The target is the RNA polymerase sigma-70 region 2 domain-containing protein from the Parcubacteria group.

Target sequence: MSSFDENNISERKLVREAAVNQTARQQLRKELLPYVVRATKEFMQSRDISKHRERELVEVGMASFNRIFNIYLKNSGDRDDEEGHFYAYYIWWMRQAIVAYLK

Starting minibinder sequence: NKLPPGYYRLERLIIRNGYLVAVARNDDGKVRRVVIAPLKHPLADEIAEEVYKRMPKRVYLPDVPAFVNKVFNVLEEILEELQ

The two are predicted to dock like this:
Amino acid sequence: MSSFDENNISERKLVREAAVNQTARQQLRKELLPYVVRATKEFMQSRDISKHRERELVEVGMASFNRIFNIYLKNSGDRDDEEGHFYAYYIWWMRQAIVAYLK
Amino acid sequence: NKLPPGYYRLERLIIRNGYLVAVARNDDGKVRRVVIAPLKHPLADEIAEEVYKRMPKRVYLPDVPAFVNKVFNVLEEILEELQ
């Protein structure tokens, strides 16, 4: 059994707890950061963006955490047989925020 | 033709409730459905099919973020081409 199944269960549980608990929300933000860093690096590489801008763009990607999370809670339907819903949602909108920032 | 551990065959990309979703299956018959992006577009089904055509058909799903980012790159290319 791969650790992926356990990570998906942990993601769903943490997202639900973060909706009503500030400590869980801070934890979700902390656990999200490595994914944002990784996604930002991959985005920058694909667009030939200077590595010196990594910290700047990661900060842009994390700046809207509470707003994106709250919108996610209002608009998302979840299915038990689907994986990675919140993290994919976040990284997609983070990429759009970075694109808008770099205009 | 056996897949290494952790690898899945990407069977299709579909649109479900305004989201792009990947459906993949391993050699044990386990199906995984991975939500990738919100996609509300008049041509969403055609876009999903084009993403499928451009994606590698063997994907390593224990690393979901790597997979999803690769799909994002393809999806962004297609959307840019449609402008």

Every structure and every change in binding described here is a computational prediction, and none has been confirmed by measurement.

What does P38M do to the binder's affinity for the target? It is predicted to lower it, so the starting design remains the reference, the best design so far and the one on which the next variant is built. The binder's P38, in strand 3, rests against the target's Y89, W92 and W93. With methionine there, the binder can no longer be placed with confidence. We can infer that a compact, rigid ring suits this aromatic cluster better than a long, flexible side chain, even though both are nonpolar.

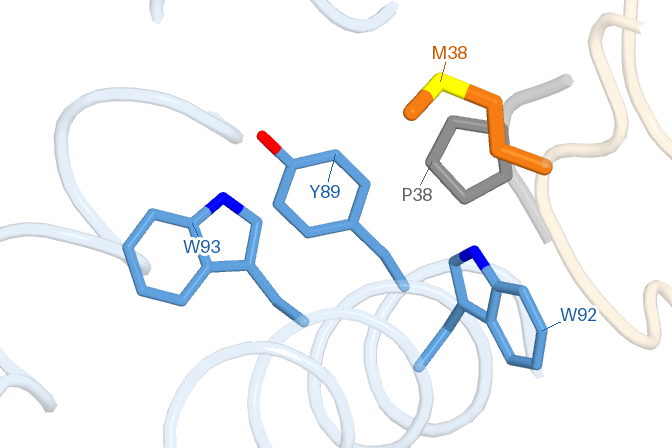
P38M beside the target's Y89, W92 and W93, with the old side chain in gray, the new one in orange and target residues in blue. In every panel, a dashed line is a polar contact in that particular model; the text follows the consensus of the predictions, so the two can differ.

Would you expect N73D to help this binder engage the target? No, it is predicted to hinder engagement, and we keep asparagine. In the reference, N73 on the binder's helix 2 forms a hydrogen bond with the target's R95. Aspartate might seem a natural partner for arginine, but the variant yields no reliable pose. The cost may come from losing the amide, or from adding a negative charge one helical turn from the binder's own E76.

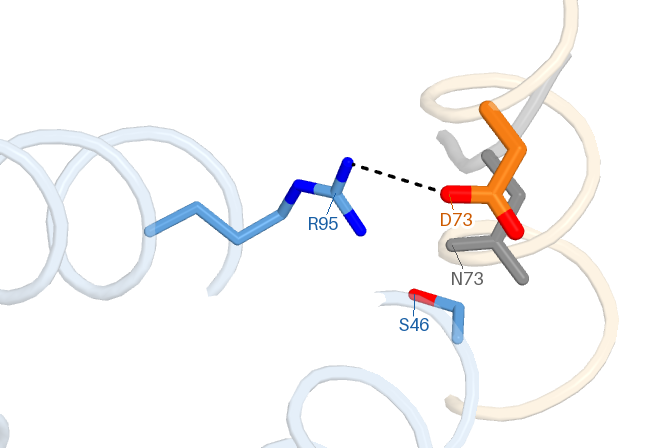
N73D with the target's S46 and R95.

How should F72E compare with the reference? Its predicted binding is impaired, and the substitution is dropped. The binder's F72, also on helix 2, lies against the target's I91, W92 and R95, whereas the glutamate variant has no dependable placement. Although arginine offers an opposite charge, its neighbors are hydrophobic, and a carboxylate probably pays too much to shed its water among them.

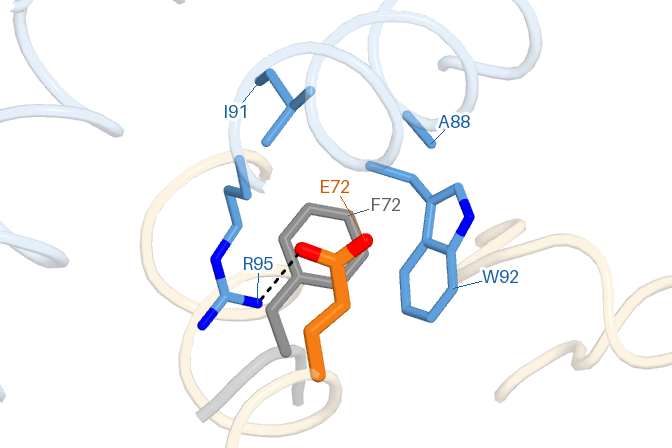
F72E with the target's A88, I91, W92 and R95.

Can we order V34I without worrying about losing binding? Going by the prediction, yes: binding holds about steady, and the reference stays as it is. This strand 3 position only grazes the target's E83, whether it carries valine or isoleucine, so the extra carbon appears to have little to act on. Elsewhere, the binder's N69 stops packing against the target's E42, at no evident cost.

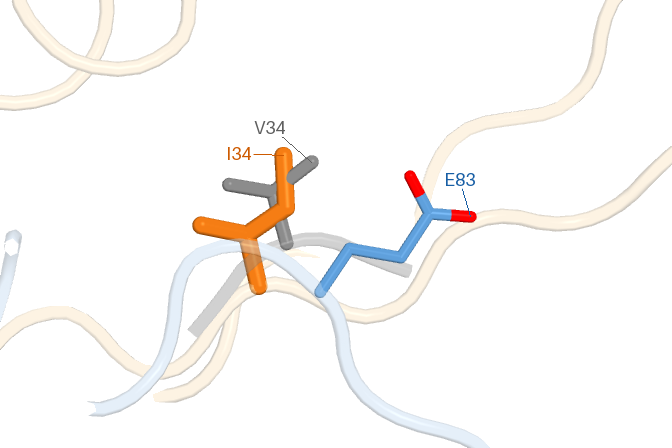
V34I with the target's E83.

Does the E76V variant retain, exceed or fall short of the binding of the reference? It is computed to roughly retain it, and is not adopted. On helix 2, the binder's E76 forms salt bridges with the target's R47 and R95 and leans on W92, while valine makes no lasting contact. Some packing by other binder residues against the target's I91, W92 and W93 also disappears. In return, the binder's R16 pairs with the target's D81, and its V35 meets the target's A88. These gains may offset the losses, so even a well-connected residue can prove replaceable.

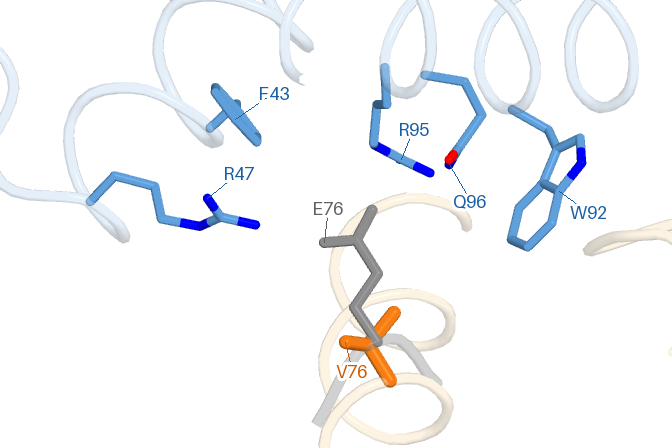
E76V with the target's F43, R47, W92, R95 and Q96.

Does the V64K variant weaken or strengthen the association with the target? It strengthens the predicted association greatly and becomes the reference. The binder's V64, on helix 2, touches the target's F4, yet the lysine that replaces it has no steady partner.

The pose shifts. The binder's V35 and P65 now reach the target's A88 and R38 respectively, and its D63 comes near the like-charged E42 of the target. Meanwhile the binder's R32 lets go of the target's E83, and its R33 no longer packs against the target's E82. This mixed exchange does not explain so large a gain. Lysine may simply suit an exposed position better than valine does.

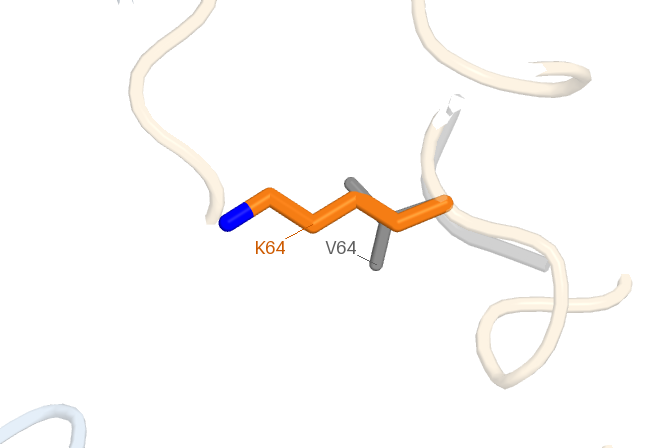
V64K, with the old binder laid onto the new pose and no target residue near enough to draw.

What does P62G do to affinity? It raises the modelled affinity, and the reference now carries P62G/V64K. Neither proline nor glycine at this binder loop position makes a consistent contact with the target, so contacts offer no explanation. Glycine allows backbone angles that proline forbids, which could let the loop lead into helix 2 with less strain.

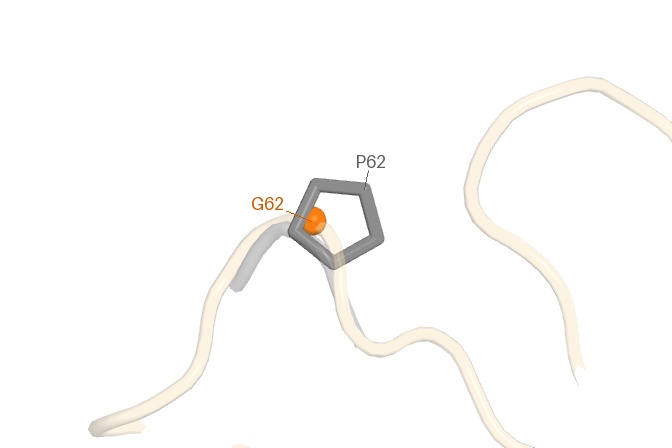
P62G, with no target residue close enough to show.

Would you expect E76Q to help the binder engage the target? No, it hinders engagement in the prediction, and glutamate stays. In the current reference, the binder's E76 forms salt bridges with the target's R47 and R95, packs against W92 and R95, and hydrogen bonds to Q96. Glutamine still touches W92 and hydrogen bonds to R95 and Q96, but it cannot form salt bridges. The pose also shifts, rearranging the ion pairs between the binder's R16 and R32 and the target's acidic loop, D81 to E83. Lost charge may matter in this setting, but it cannot be a general rule, since valine is tolerated in the starting design.

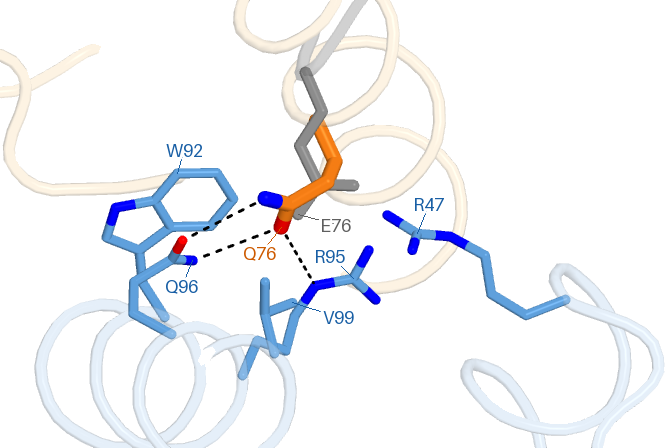
E76Q with the target's R47, W92, R95, Q96 and V99.

What binding outcome should we expect from E76K? It is predicted to be severely impaired relative to the reference, and is set aside. The glutamate's contacts with the target's R47, W92, R95 and Q96 give way to a hydrogen bond from lysine to the target's S46, and the binder takes a different pose. A plausible reading is that the target's arginines repel the new positive charge and disfavor the old arrangement.

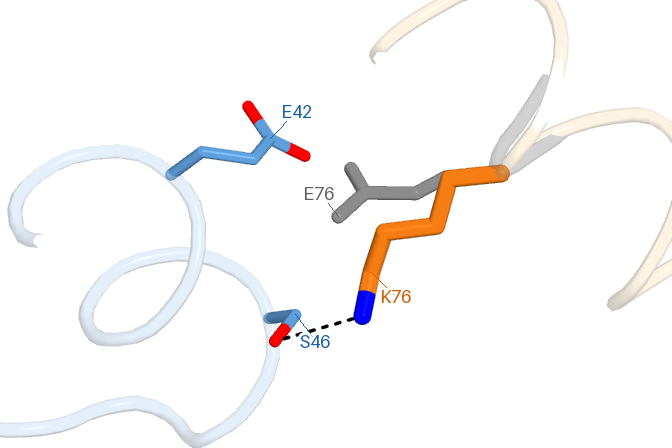
E76K with the target's E42 and S46, the old binder laid onto the new pose.

Can we make E76R without fear of losing binding? No, computed binding drops, and the reference is unchanged. The binder again sits differently, with arginine pairing with the target's E42 in place of the contacts that glutamate makes around R47 and R95. The same repulsion could be at work. Notice that a new salt bridge need not be an improvement when the whole binder moves to form it.

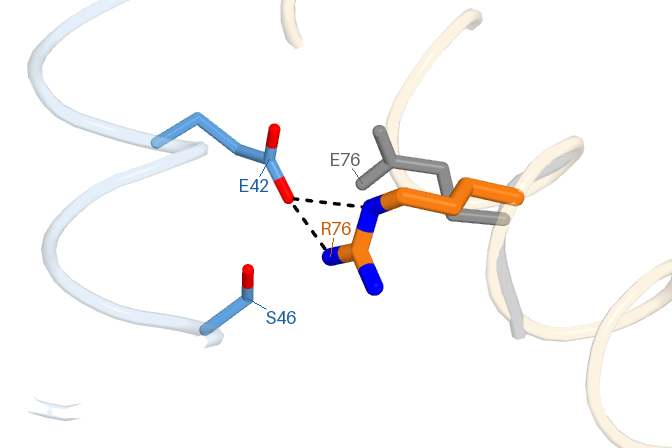
E76R with the target's E42 and S46, the old binder overlaid on the new pose.

Does the F72Q variant match, exceed or fall short of the reference? It exceeds it in predicted binding, making P62G/V64K/F72Q the reference. Like phenylalanine, glutamine lies against the target's I91, W92 and R95, but it adds hydrogen bonds to R95 and to the backbone of the target's A88. The pose shifts as well: the binder's R16 trades the target's E83 for D81 and settles against the like-charged R79, while the binder's D63 moves away from the target's E42.

Compare this with F72E in the starting design. Glutamine has nearly the shape of glutamate, but it is neutral and can donate hydrogen bonds. The site therefore seems to welcome a polar group while disfavoring a negative charge.

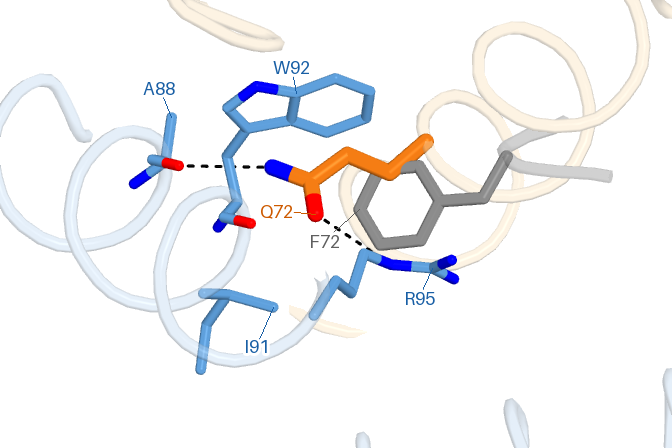
F72Q with the target's A88, I91, W92 and R95.

Does E76S weaken or strengthen the association? It is predicted to do neither to any real extent, so we keep the reference. In this pose the binder's E76 only packs against the target's W92, without its earlier salt bridges, and serine just brushes the target's W92 and R95. There is apparently little left to lose. The worth of a residue has to be judged again whenever the pose changes.

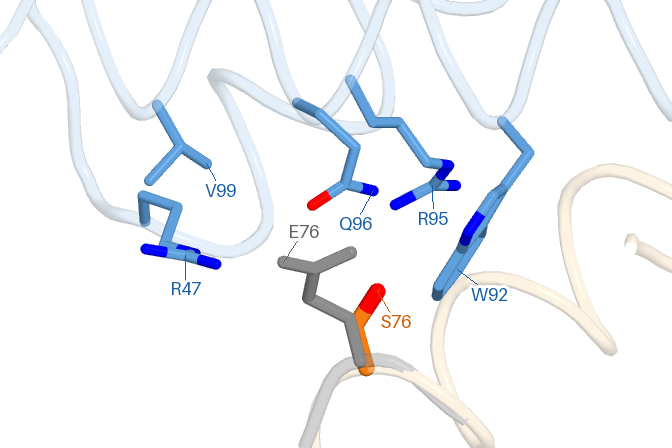
E76S with the target's R47, W92, R95, Q96 and V99.

What does L75F do to the binder's affinity? It lowers the predicted affinity sharply, and leucine stays. The binder's L75, on helix 2, sits against the target's W92, and with phenylalanine no trustworthy pose emerges. One might hope for stacking between aromatic rings, but the likelier inference is that a larger, flatter side chain fits poorly in the space that leucine fills.

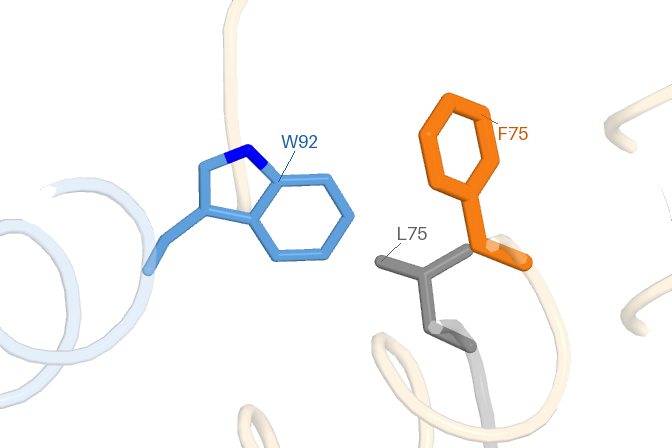
L75F with the target's W92.

Would you expect V68Q to improve engagement? No, it is computed to hinder it badly, and it is not carried forward. The binder's V68, on helix 2, nestles against the target's Y87 and A88. Glutamine gives up that packing for a hydrogen bond to the backbone of the target's G84. Among other changes, the binder's N69 gains contacts with the target's E42 and R95, while its P65 loses the target's F4. The new polar contacts seem unable to replace a close nonpolar fit, so the amide that serves position 72 does not transfer to a site one turn away.

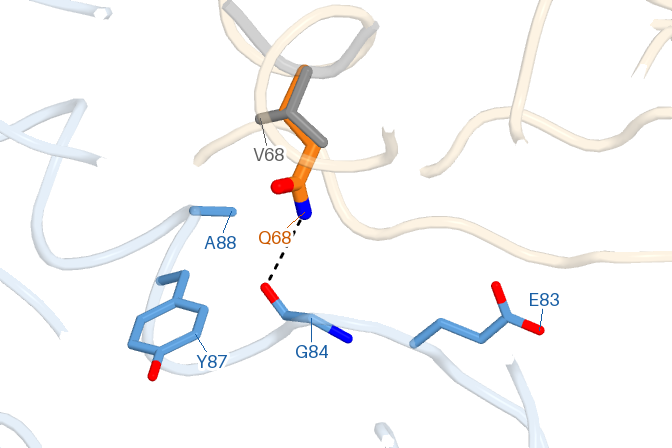
V68Q with the target's E83, G84, Y87 and A88.

Where should P5E stand relative to the reference? Its expected binding is comparable, and the reference stands. This binder loop position has no regular contact with the target as either proline or glutamate, which probably explains the tolerance. The binder's P38 does lose contact with the target's W93, without a clear effect on the outcome.

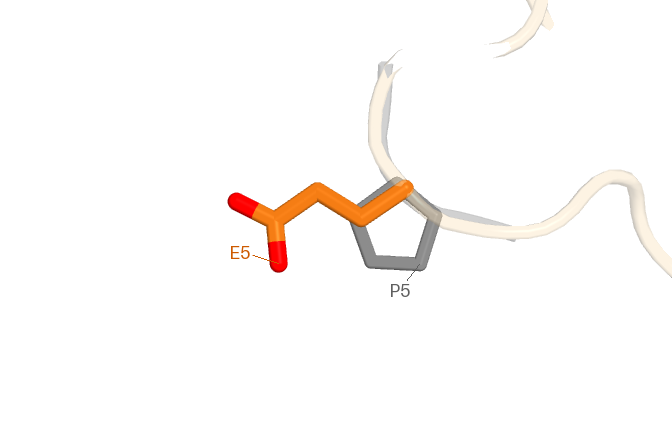
P5E, with no target residue near enough to appear.

Can we order Y19F and count on keeping binding? As far as the prediction goes, yes: binding should hold about steady, though the substitution is not adopted. On the binder's strand 2, tyrosine and phenylalanine both lie against the target's H85 and Y89. They differ only by a hydroxyl group, so the ring appears to supply the contact and the hydroxyl to add little.

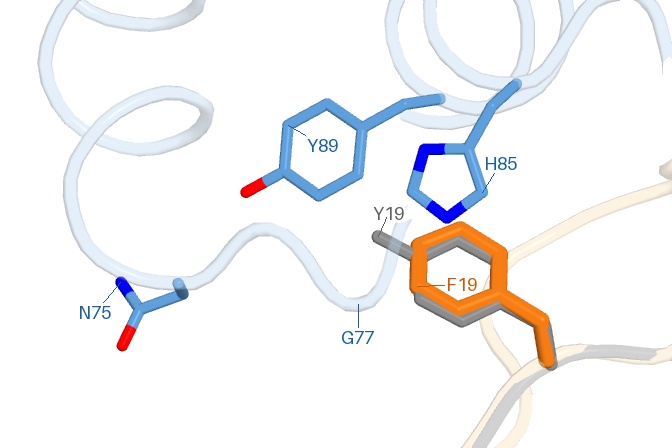
Y19F with the target's N75, G77, H85 and Y89.

Does the L75P variant retain, exceed or fall short of the binding of the reference? It falls far short in the prediction and is discarded. Proline loses the contact that leucine makes with the target's W92, and the pose shifts. The binder's A37, P38 and D63 part from the target's W92, W93 and R38 respectively, while its P65 picks up the target's E83. Proline lacks the backbone NH that a helix uses for hydrogen bonding, so it probably distorts helix 2 as well as removing a well-fitted side chain.

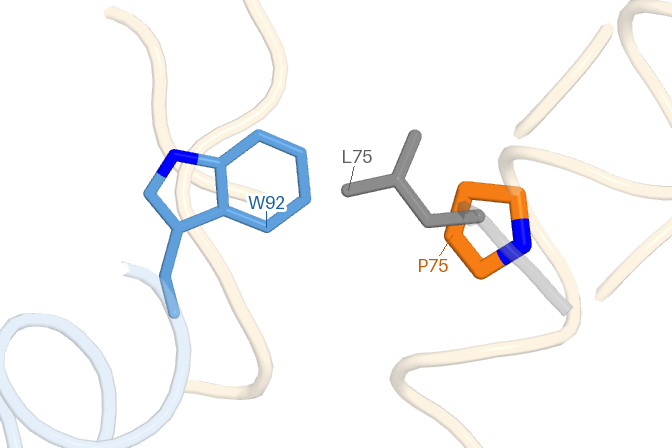
L75P with the target's W92.

The best design overall is P62G/V64K/F72Q. It is predicted to bind far better than the starting design, and its interface is modelled with confidence.

Final sequence: NKLPPGYYRLERLIIRNGYLVAVARNDDGKVRRVVIAPLKHPLADEIAEEVYKRMPKRVYLGDKPAFVNKVQNVLEEILEELQ

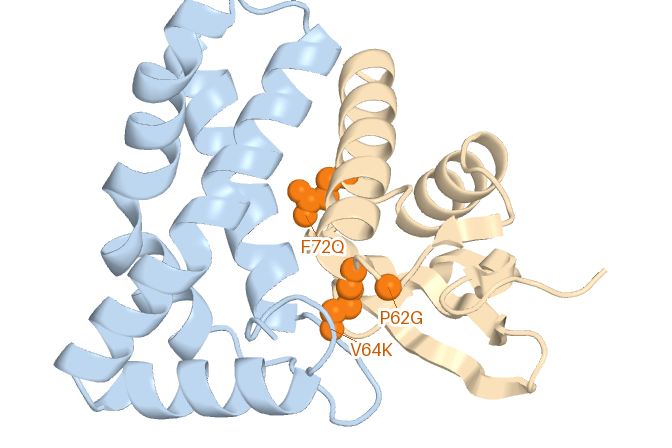
The whole final complex, with the target in pale blue, the binder in pale orange and the side chains that differ from the start as orange spheres.

So what does this target want from a binder? The predictions favor closely fitted side chains over its largely aromatic stretch from H85 to W93. On the binder, that means a compact proline at 38, a small nonpolar valine at 68 and a leucine at 75, with either tyrosine or phenylalanine at 19. At 72 they favor glutamine, which keeps the packing and adds hydrogen bonds to the target's A88 backbone and R95. At 73, also facing R95, they prefer asparagine to aspartate.

Around this core, the final model pairs the binder's R16, R32, R33 and K64 with the target's acidic loop from D81 to E83, and the binder's D63 and E80 with the target's R38 and R47. Of these binder positions only 64 is tested, and its large gain appears before the lysine has a steady partner. Glycine is favored at 62, also without a direct contact.

The predictions argue against a negative charge at binder positions 72 and 73, a positive charge at 76, methionine at 38, glutamine at 68, and either a bulky ring or a proline at 75. Neutral substitutions at 76 are tolerated in some settings and costly in another, and none improves on glutamate.